Engineer: How does a small helical binder grip a site where oily side chains sit among charges and exposed backbone? Any polar group it buries gives up water and needs a new partner. The target is RecQ-mediated genome instability protein 2 from Petrolisthes cinctipes, possibly just one domain of it.

Target sequence: MKDSMAHGKFDGPALKLHAEDIQKLRKIGVHWRVDGEGPSVVLVWLQGHINSHTPDQCKVELKDGNFVVTINKCQNIPGGNTWITTGLYVMVIGEVDSTDGSINAVKIADLTTTTNTNTIHKQTWMMEVTEAKAVVTENPHLFFP

Starting minibinder, 63 residues: GLDKIKEKLKEIYPDEYDELMKEMEGKSKDEALYEFKQTVQADPWADPKDRAELLILILKEMN

Here is the predicted structure of the unmutated complex.
Amino acid sequence: MKDSMAHGKFDGPALKLHAEDIQKLRKIGVHWRVDGEGPSVVLVWLQGHINSHTPDQCKVELKDGNFVVTINKCQNIPGGNTWITTGLYVMVIGEVDSTDGSINAVKIADLTTTTNTNTIHKQTWMMEVTEAKAVVTENPHLFFP
Amino acid sequence: GLDKIKEKLKEIYPDEYDELMKEMEGKSKDEALYEFKQTVQADPWADPKDRAELLILILKEMN
């Protein structure tokens, strides 16, 4: 049932990744894969700090550790994008562009406005990504079309 | 115990709550806590404040 909850609540799984993983995406056939291996990456779940927001270009830079990912098409997110300013800690749900591997925004949510809760989301992120990758490794048939 | 965690789960997942609780029948407290943690951590669409509050309750109880 836990798998049913995840599938029923989340139309299409978003893979938890670090910004470093995004920079390692390689296209193999029609699929984008981290280092050219593992599951096809279609939807991604990223977390990090806003490094910059260029509203006239609809772009946000997300910093996670020493790596930055550009998030495109930020005009298309629920709740708008006028709140997005440098230094905020956020989550991003993005779609990997099938042609060029760029990340197009689906959702950006502010994690800094929740007192104490911002600390827990930041504190758990590394473990969450590690655990998500382990699930993929243990269940390849669910993630490899 | 698990009462506050279950209250928060019902608040976040009102339509799925009864089925989730049925799945927990026969599971130990530790097994149930693990499954609750996985449920909330897998949900990118839940309100981040709700996710954080539930995670804090779960992690406190796991200690």
């Amino acid at each position: 049932m836990k798998d049913s909850m995840a599938h029923g609540k989340f139309d299409g799984p978003a893979l938890k990744l670090h910004a470093e993983d995004i920079q390692k995406l390689r296209k193999i056939g029609v699929h984008w894969r981290v280092d050219g291996e593992g599951p096809s990456v279609v939807l991604v779940w990223l977390q990090g700090h806003i490094n910059s927001h260029t509203p006239d270009q609809c772009k946000v830079e997300l910093k996670d550790g020493n790596f930055v990912v550009t998030i495109n098409k930020c005009q298309n997110i629920p709740g708008g994008n006028t709140w997005i300013t440098t230094g905020l800690y956020v989550m991003v749900i993005g779609e990997v562009d099938s042609t060029d591997g760029s990340i197009n925004a689906v959702k950006i949510a502010d994690l800094t406005t929740t007192t104490n809760t911002n600390t827990i989301h930041k504190q758990t992120w590394m473990m969450e990504v590690t655990e998500a990758k382990a699930v993929v490794t243990e269940n390849p048939h669910l993630f490899f079309p | 115990g698990l009462d506050k965690i279950k209250e928060k789960l019902k608040e976040i997942y009102p339509d799925e709550y009864d089925e989730l609780m049925k799945e927990m029948e026969g599971k130990s407290k530790d097994e149930a806590l693990y499954e609750f943690k996985q449920t909330v951590q897998a949900d990118p669409w839940a309100d981040p404040k709700d996710r954080a509050e539930l995670l804090i309750l779960i992690l406190k109880e796991m200690n």

Analyst: Every structure and binding effect here is computed by a prediction model, not measured. The starting binder has no reliable placement on the target.

Engineer: What does a mutant with E23I, K37A and K49A do? It removes charges from helices 2, 3 and 4.

Analyst: With no pose, the old residues have no known partners. Predicted affinity falls, and the binder remains unplaced, so contacts offer no explanation.

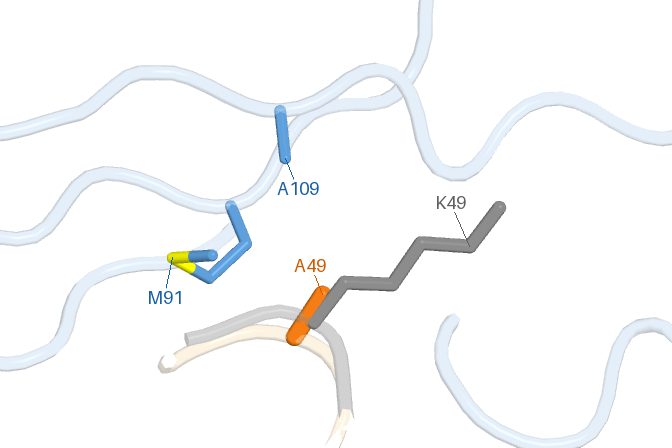
K49A near target Met91 and Ala109, with the old binder overlaid on the new pose; close-ups show old side chains gray, new ones orange and target residues blue. Each close-up shows one of several predicted models, with close polar atoms joined by dashes; the text follows the consensus of the predictions, so the two can differ.

Engineer: And adding acids to helix 4 with A52D and L59E?

Analyst: Neither old residue has a defined contact. Predicted affinity falls, again without a dependable pose. Charges may suit this helix face poorly, though the two substitutions can't be separated.

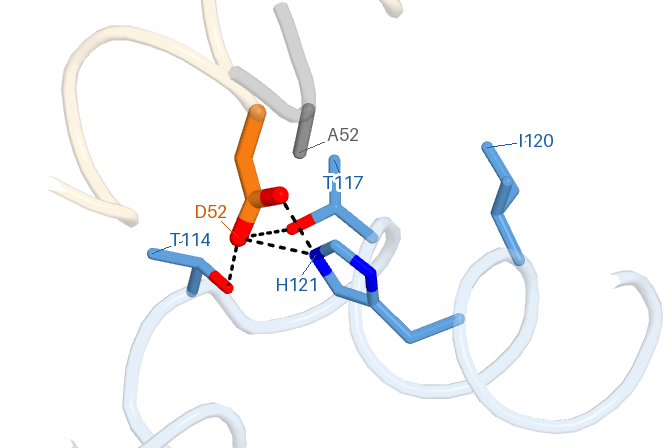
A52D with target Thr114, Thr117, Ile120 and His121.

Engineer: What about E35G and A42K, both in helix 3?

Analyst: Their starting partners are also unknown. The mutant falls in predicted affinity and finds no settled position. Glycine can loosen a helix, but that is only a possible cause.

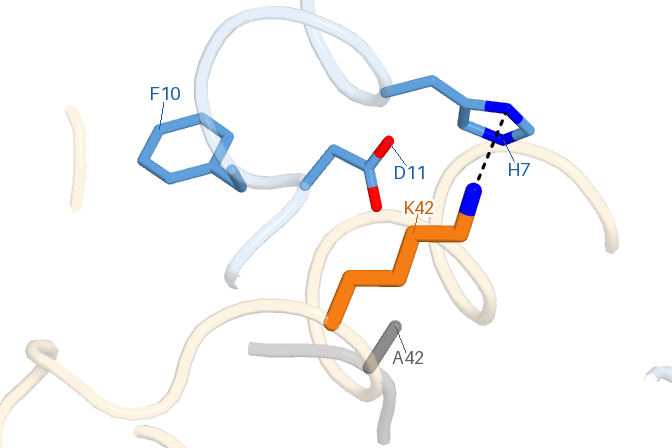
A42K with target His7, Phe10 and Asp11.

Engineer: Suppose we make only D43S, in the loop between helices 3 and 4.

Analyst: Asp43 has no assignable partner. Predicted affinity falls with serine, and the docking is too uncertain to say why.

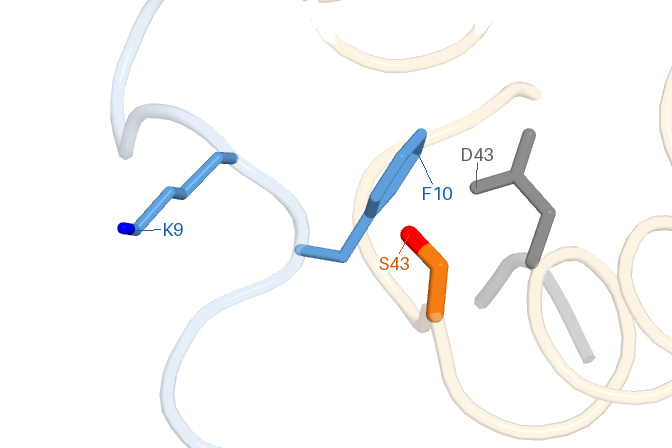
D43S with target Lys9 and Phe10.

Engineer: How about Q41N in helix 3 with K49D in helix 4?

Analyst: From two residues without established contacts, predicted affinity rises, and this becomes the parent sequence. A pose emerges in which Asn41 makes a backbone hydrogen bond to target Lys16 and rests against target Glu128, while Asp49 grazes target Thr113. The shorter amide may fit that charged patch better, but the charge reversal could matter too.

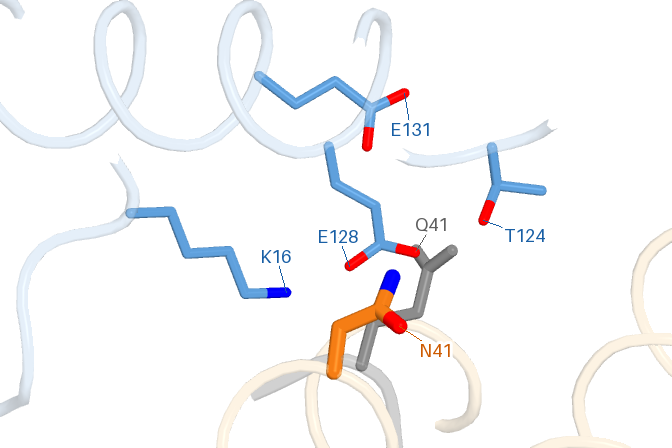
Q41N with target Lys16, Thr124, Glu128 and Glu131.

Engineer: On that parent, what follows from E16F, P44E and A52R?

Analyst: The binder's Glu16, in helix 2, has no lasting contact. Its loop residue Pro44 lies against target Trp45 and Ile93, with a backbone hydrogen bond to target Lys107, and its Ala52 meets target Thr117 and His121. Predicted affinity falls sharply and the pose is lost. A charge beside the oily patch or a long arginine in a tight space could each be responsible.

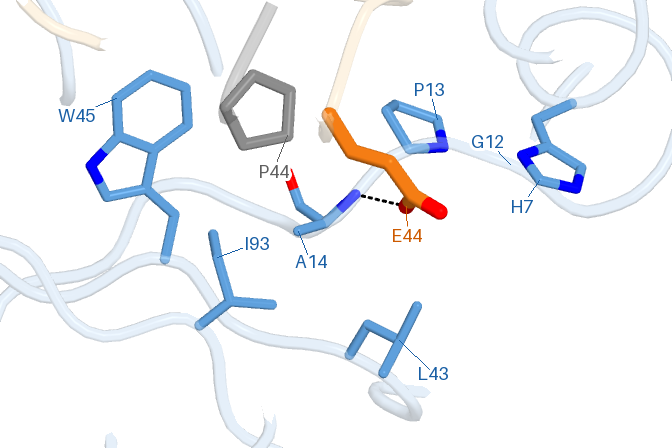
P44E with target Pro13, Ala14, Leu43, Trp45 and Ile93.

Engineer: What if we make D43E, D49S and R51K?

Analyst: Binder Asp43 brushes target Ser4 and Trp45, and Asp49 brushes target Thr113. Binder Arg51, in helix 4, lies against target Trp45 and His121 and hydrogen-bonds to the histidine. There is a large fall in predicted affinity, with no credible pose left. Lysine lacks arginine's flat, multi-donor tip, a plausible cause that isn't tested alone.

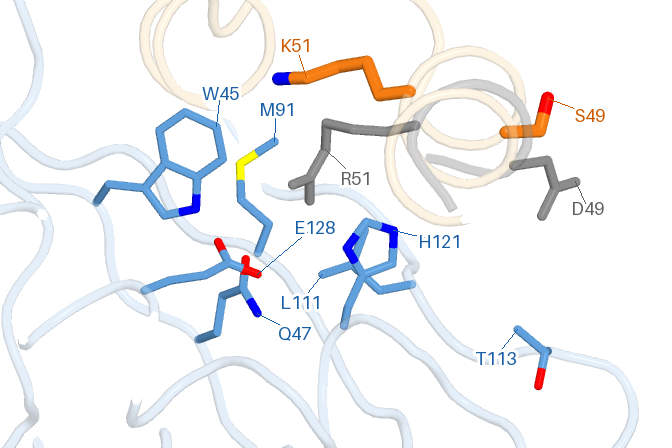
R51K and D49S with target Trp45, Thr113, His121 and Glu128.

Engineer: And N41H with W45N, in the binder's loop?

Analyst: Asn41 engages target Lys16 and Glu128, while the binder's own Trp45 leans on target His7 and Lys107. Predicted affinity falls steeply, and the binder loses its placement. Removing the broad indole ring may cost packing, or histidine may fit poorly at 41.

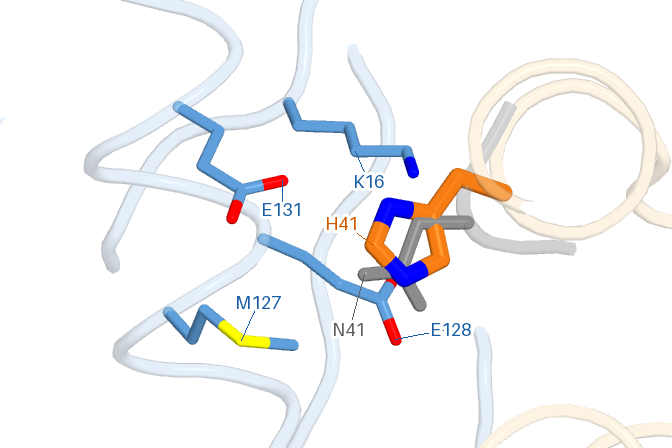
N41H with target Lys16, Met127, Glu128 and Glu131.

Engineer: How do two loop substitutions, Y13F and P44I, fare?

Analyst: Binder Tyr13 has no persistent partner, and Pro44 touches target Trp45, Ile93 and Lys107. The mutant falls far in predicted affinity and has no trustworthy pose. An oily side chain at 44 may not be enough if loop shape matters, although Y13F could contribute.

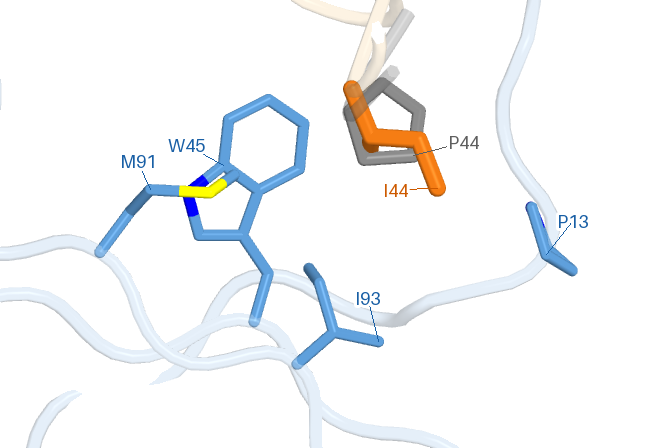
P44I with target Pro13, Trp45, Met91 and Ile93.

Engineer: What about T39I in helix 3 and P48M in helix 4?

Analyst: Thr39 only skims target Met1. Pro48 meets target Leu111 and makes a backbone hydrogen bond to target His121. Predicted affinity rises, so both carry forward. In a shifted pose, Ile39 contacts target Phe10, and Met48 keeps that bond while nestling among target Met91, Leu111 and His121. Binder Trp45 gains target Ile93 and Val106, and binder Ala46 gains a backbone bond to target Lys107. Both substitutions probably bury more nonpolar surface.

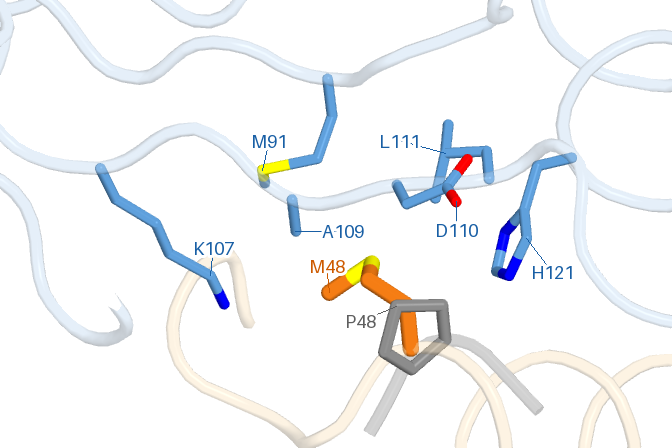
P48M with target Met91, Ala109, Leu111 and His121.

Engineer: Then E19W in helix 2 with D43V?

Analyst: Glu19 holds no regular contact, and Asp43 now sits against target Phe10. Predicted affinity falls. The binder moves, leaving Trp19 just reaching target Met1 and Val43 just reaching target Trp45. The added nonpolar surface seems to find little to cover.

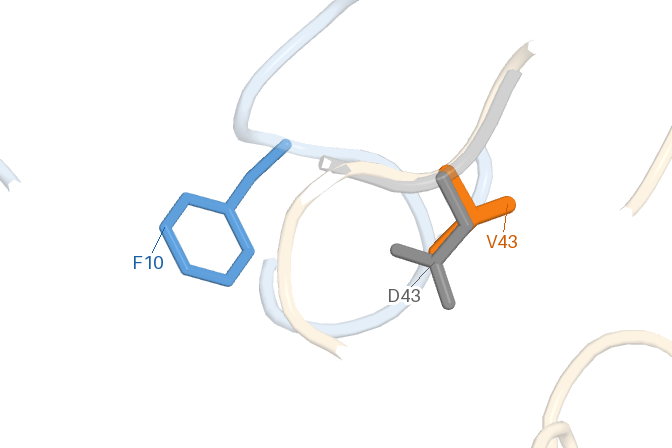
D43V with target Phe10.

Engineer: What does P44N do by itself?

Analyst: Pro44 still rests on target Trp45 and Ile93, with its backbone bonded to target Lys107. With asparagine, predicted affinity rises, giving a new parent sequence. The pose adjusts: Asn44 keeps the Lys107 bond, contacts target Ala14 and Ile93, and hydrogen-bonds to the backbone of target Gly12. Binder Trp45 loses target Ile93. A small neutral amide likely helps by pairing with exposed backbone, as the glutamate and isoleucine tried earlier are less suited to do.

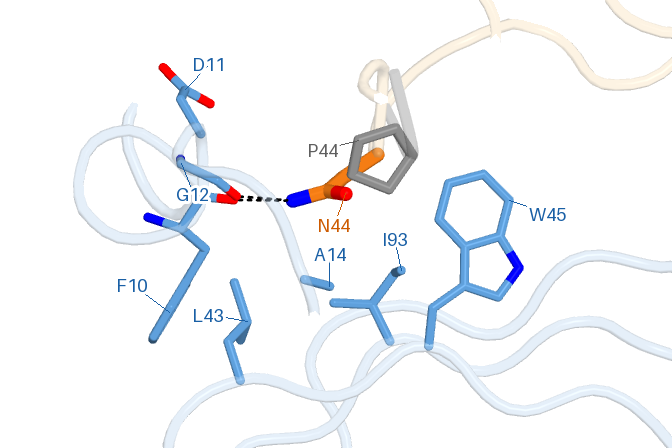
P44N with target Gly12, Ala14, Trp45 and Ile93.

Engineer: And L20F in helix 2 with A46V in the loop?

Analyst: Leu20 has no stable partner, while Ala46 makes its backbone bond to target Lys107. Predicted affinity falls heavily. Phe20 finds no partner either, and Val46 loses the bond, scarcely reaching the lysine. Branching close to the backbone may disturb the loop's fit.

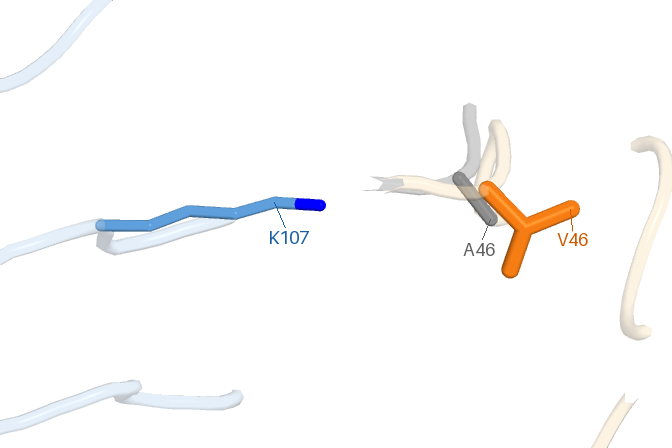
A46V with target Lys107.

Engineer: What happens with neighbouring phenylalanines, N44F and W45F?

Analyst: Asn44 bonds to target Gly12 and Lys107, and binder Trp45 covers target His7, Val106 and Lys107. The fall in predicted affinity is large. In an altered pose, Phe44 keeps the Lys107 bond and touches target Phe10, Ala14, Leu43, Trp45 and Ile93, but loses the Gly12 bond. Phe45 only grazes target Lys9 and Lys107. The extra packing apparently cannot replace the amide and indole together.

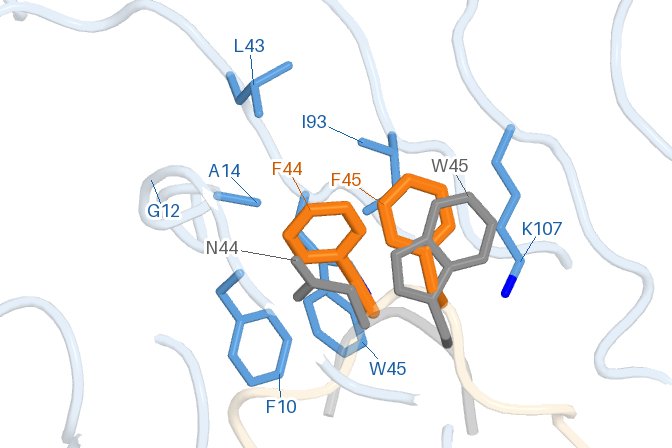
N44F and W45F with target Phe10, Gly12, Trp45, Ile93 and Lys107.

Engineer: How about L20F alongside A52G and I56V in helix 4?

Analyst: Leu20 is unengaged, Ala52 lightly touches target Ile120 and His121, and Ile56 lies on that isoleucine. Predicted affinity rises, and all three enter the parent sequence. The binder repositions, with Gly52 making a backbone bond to target His121 and Val56 retaining Ile120. Binder Phe20, Tyr13 and Ile39 gather on target Phe10, and Tyr13 also meets target Lys9. Smaller side chains may let helix 4 approach more closely, though no substitution is isolated. Phe20's presence here makes A46V the likelier cause of the earlier loss.

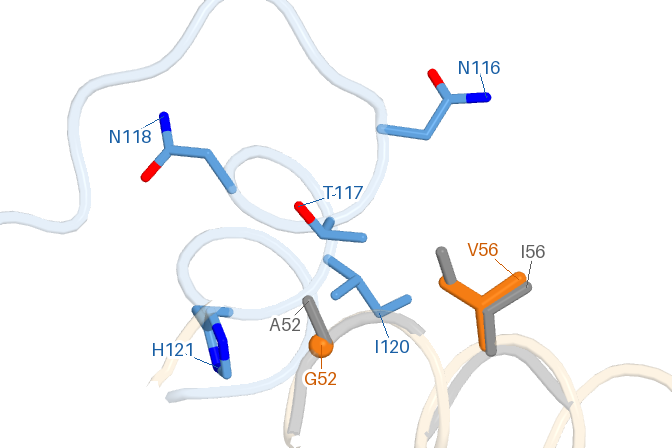
A52G and I56V with target Thr117, Ile120 and His121.

Engineer: What do E16D and N41S do?

Analyst: Binder Glu16 skims target Lys9 and Phe10, and Asn41 hydrogen-bonds to target Lys16. Predicted affinity falls a long way. Asp16 forms a salt bridge with target Lys9, and Ser41 bonds to target Lys16 and Glu128. Binder Asn44 gains target Trp45 but loses its Gly12 bond, while Tyr13 leaves Lys9 and Phe20 leaves Phe10. The new polar pairs, probably competing with water, seem not to repay those losses.

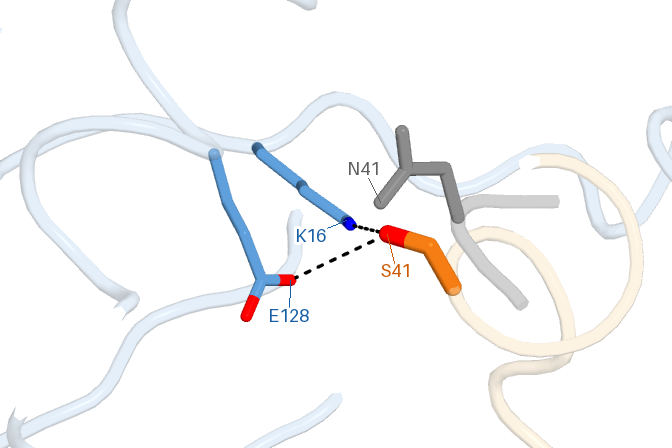
N41S with target Lys16 and Glu128.

Engineer: Which design is best overall?

Analyst: The one carrying L20F, T39I, Q41N, P44N, P48M, K49D, A52G and I56V. Its predicted affinity is far above the start's, and its modelled interface is confident.

Final sequence: GLDKIKEKLKEIYPDEYDEFMKEMEGKSKDEALYEFKQIVNADNWADMDDRGELLVLILKEMN

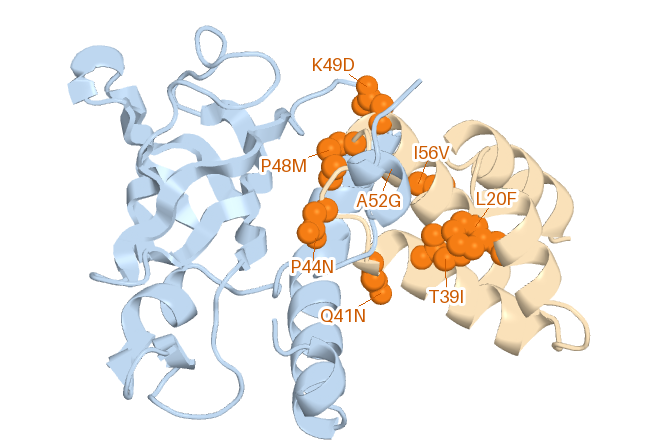
The final complex, with the target pale blue, the binder pale orange and side chains that differ from the start as orange spheres.

Engineer: So what does this target want from a binder?

Analyst: The predictions favor nonpolar patches joined by backbone hydrogen bonds. Binder Tyr13, Phe20 and Ile39 surround target Phe10. In the binder's loop, a small amide at 44 pairs with the backbone of target Gly12 and Ala14, tryptophan at 45 covers target Ile93 and Val106, and the backbones of 44 and alanine 46 hold target Lys107.

Along helix 4, they favor flexible methionine at 48 against target Met91 and Leu111, glycine at 52 beside target His121, and aliphatic residues at 55, 56 and 59 over target Ile120. Binder Arg51 bonds to target His121 and Glu128, Asn41 to target Lys16, and Lys37 to target Glu131.

The predictions disfavor mutants with charge at 52, branching at 46, acidic or large oily residues at 44, or replacements for binder Asp43, Trp45 or Arg51. Most of that evidence comes from combined substitutions, so the individual preferences remain inferences.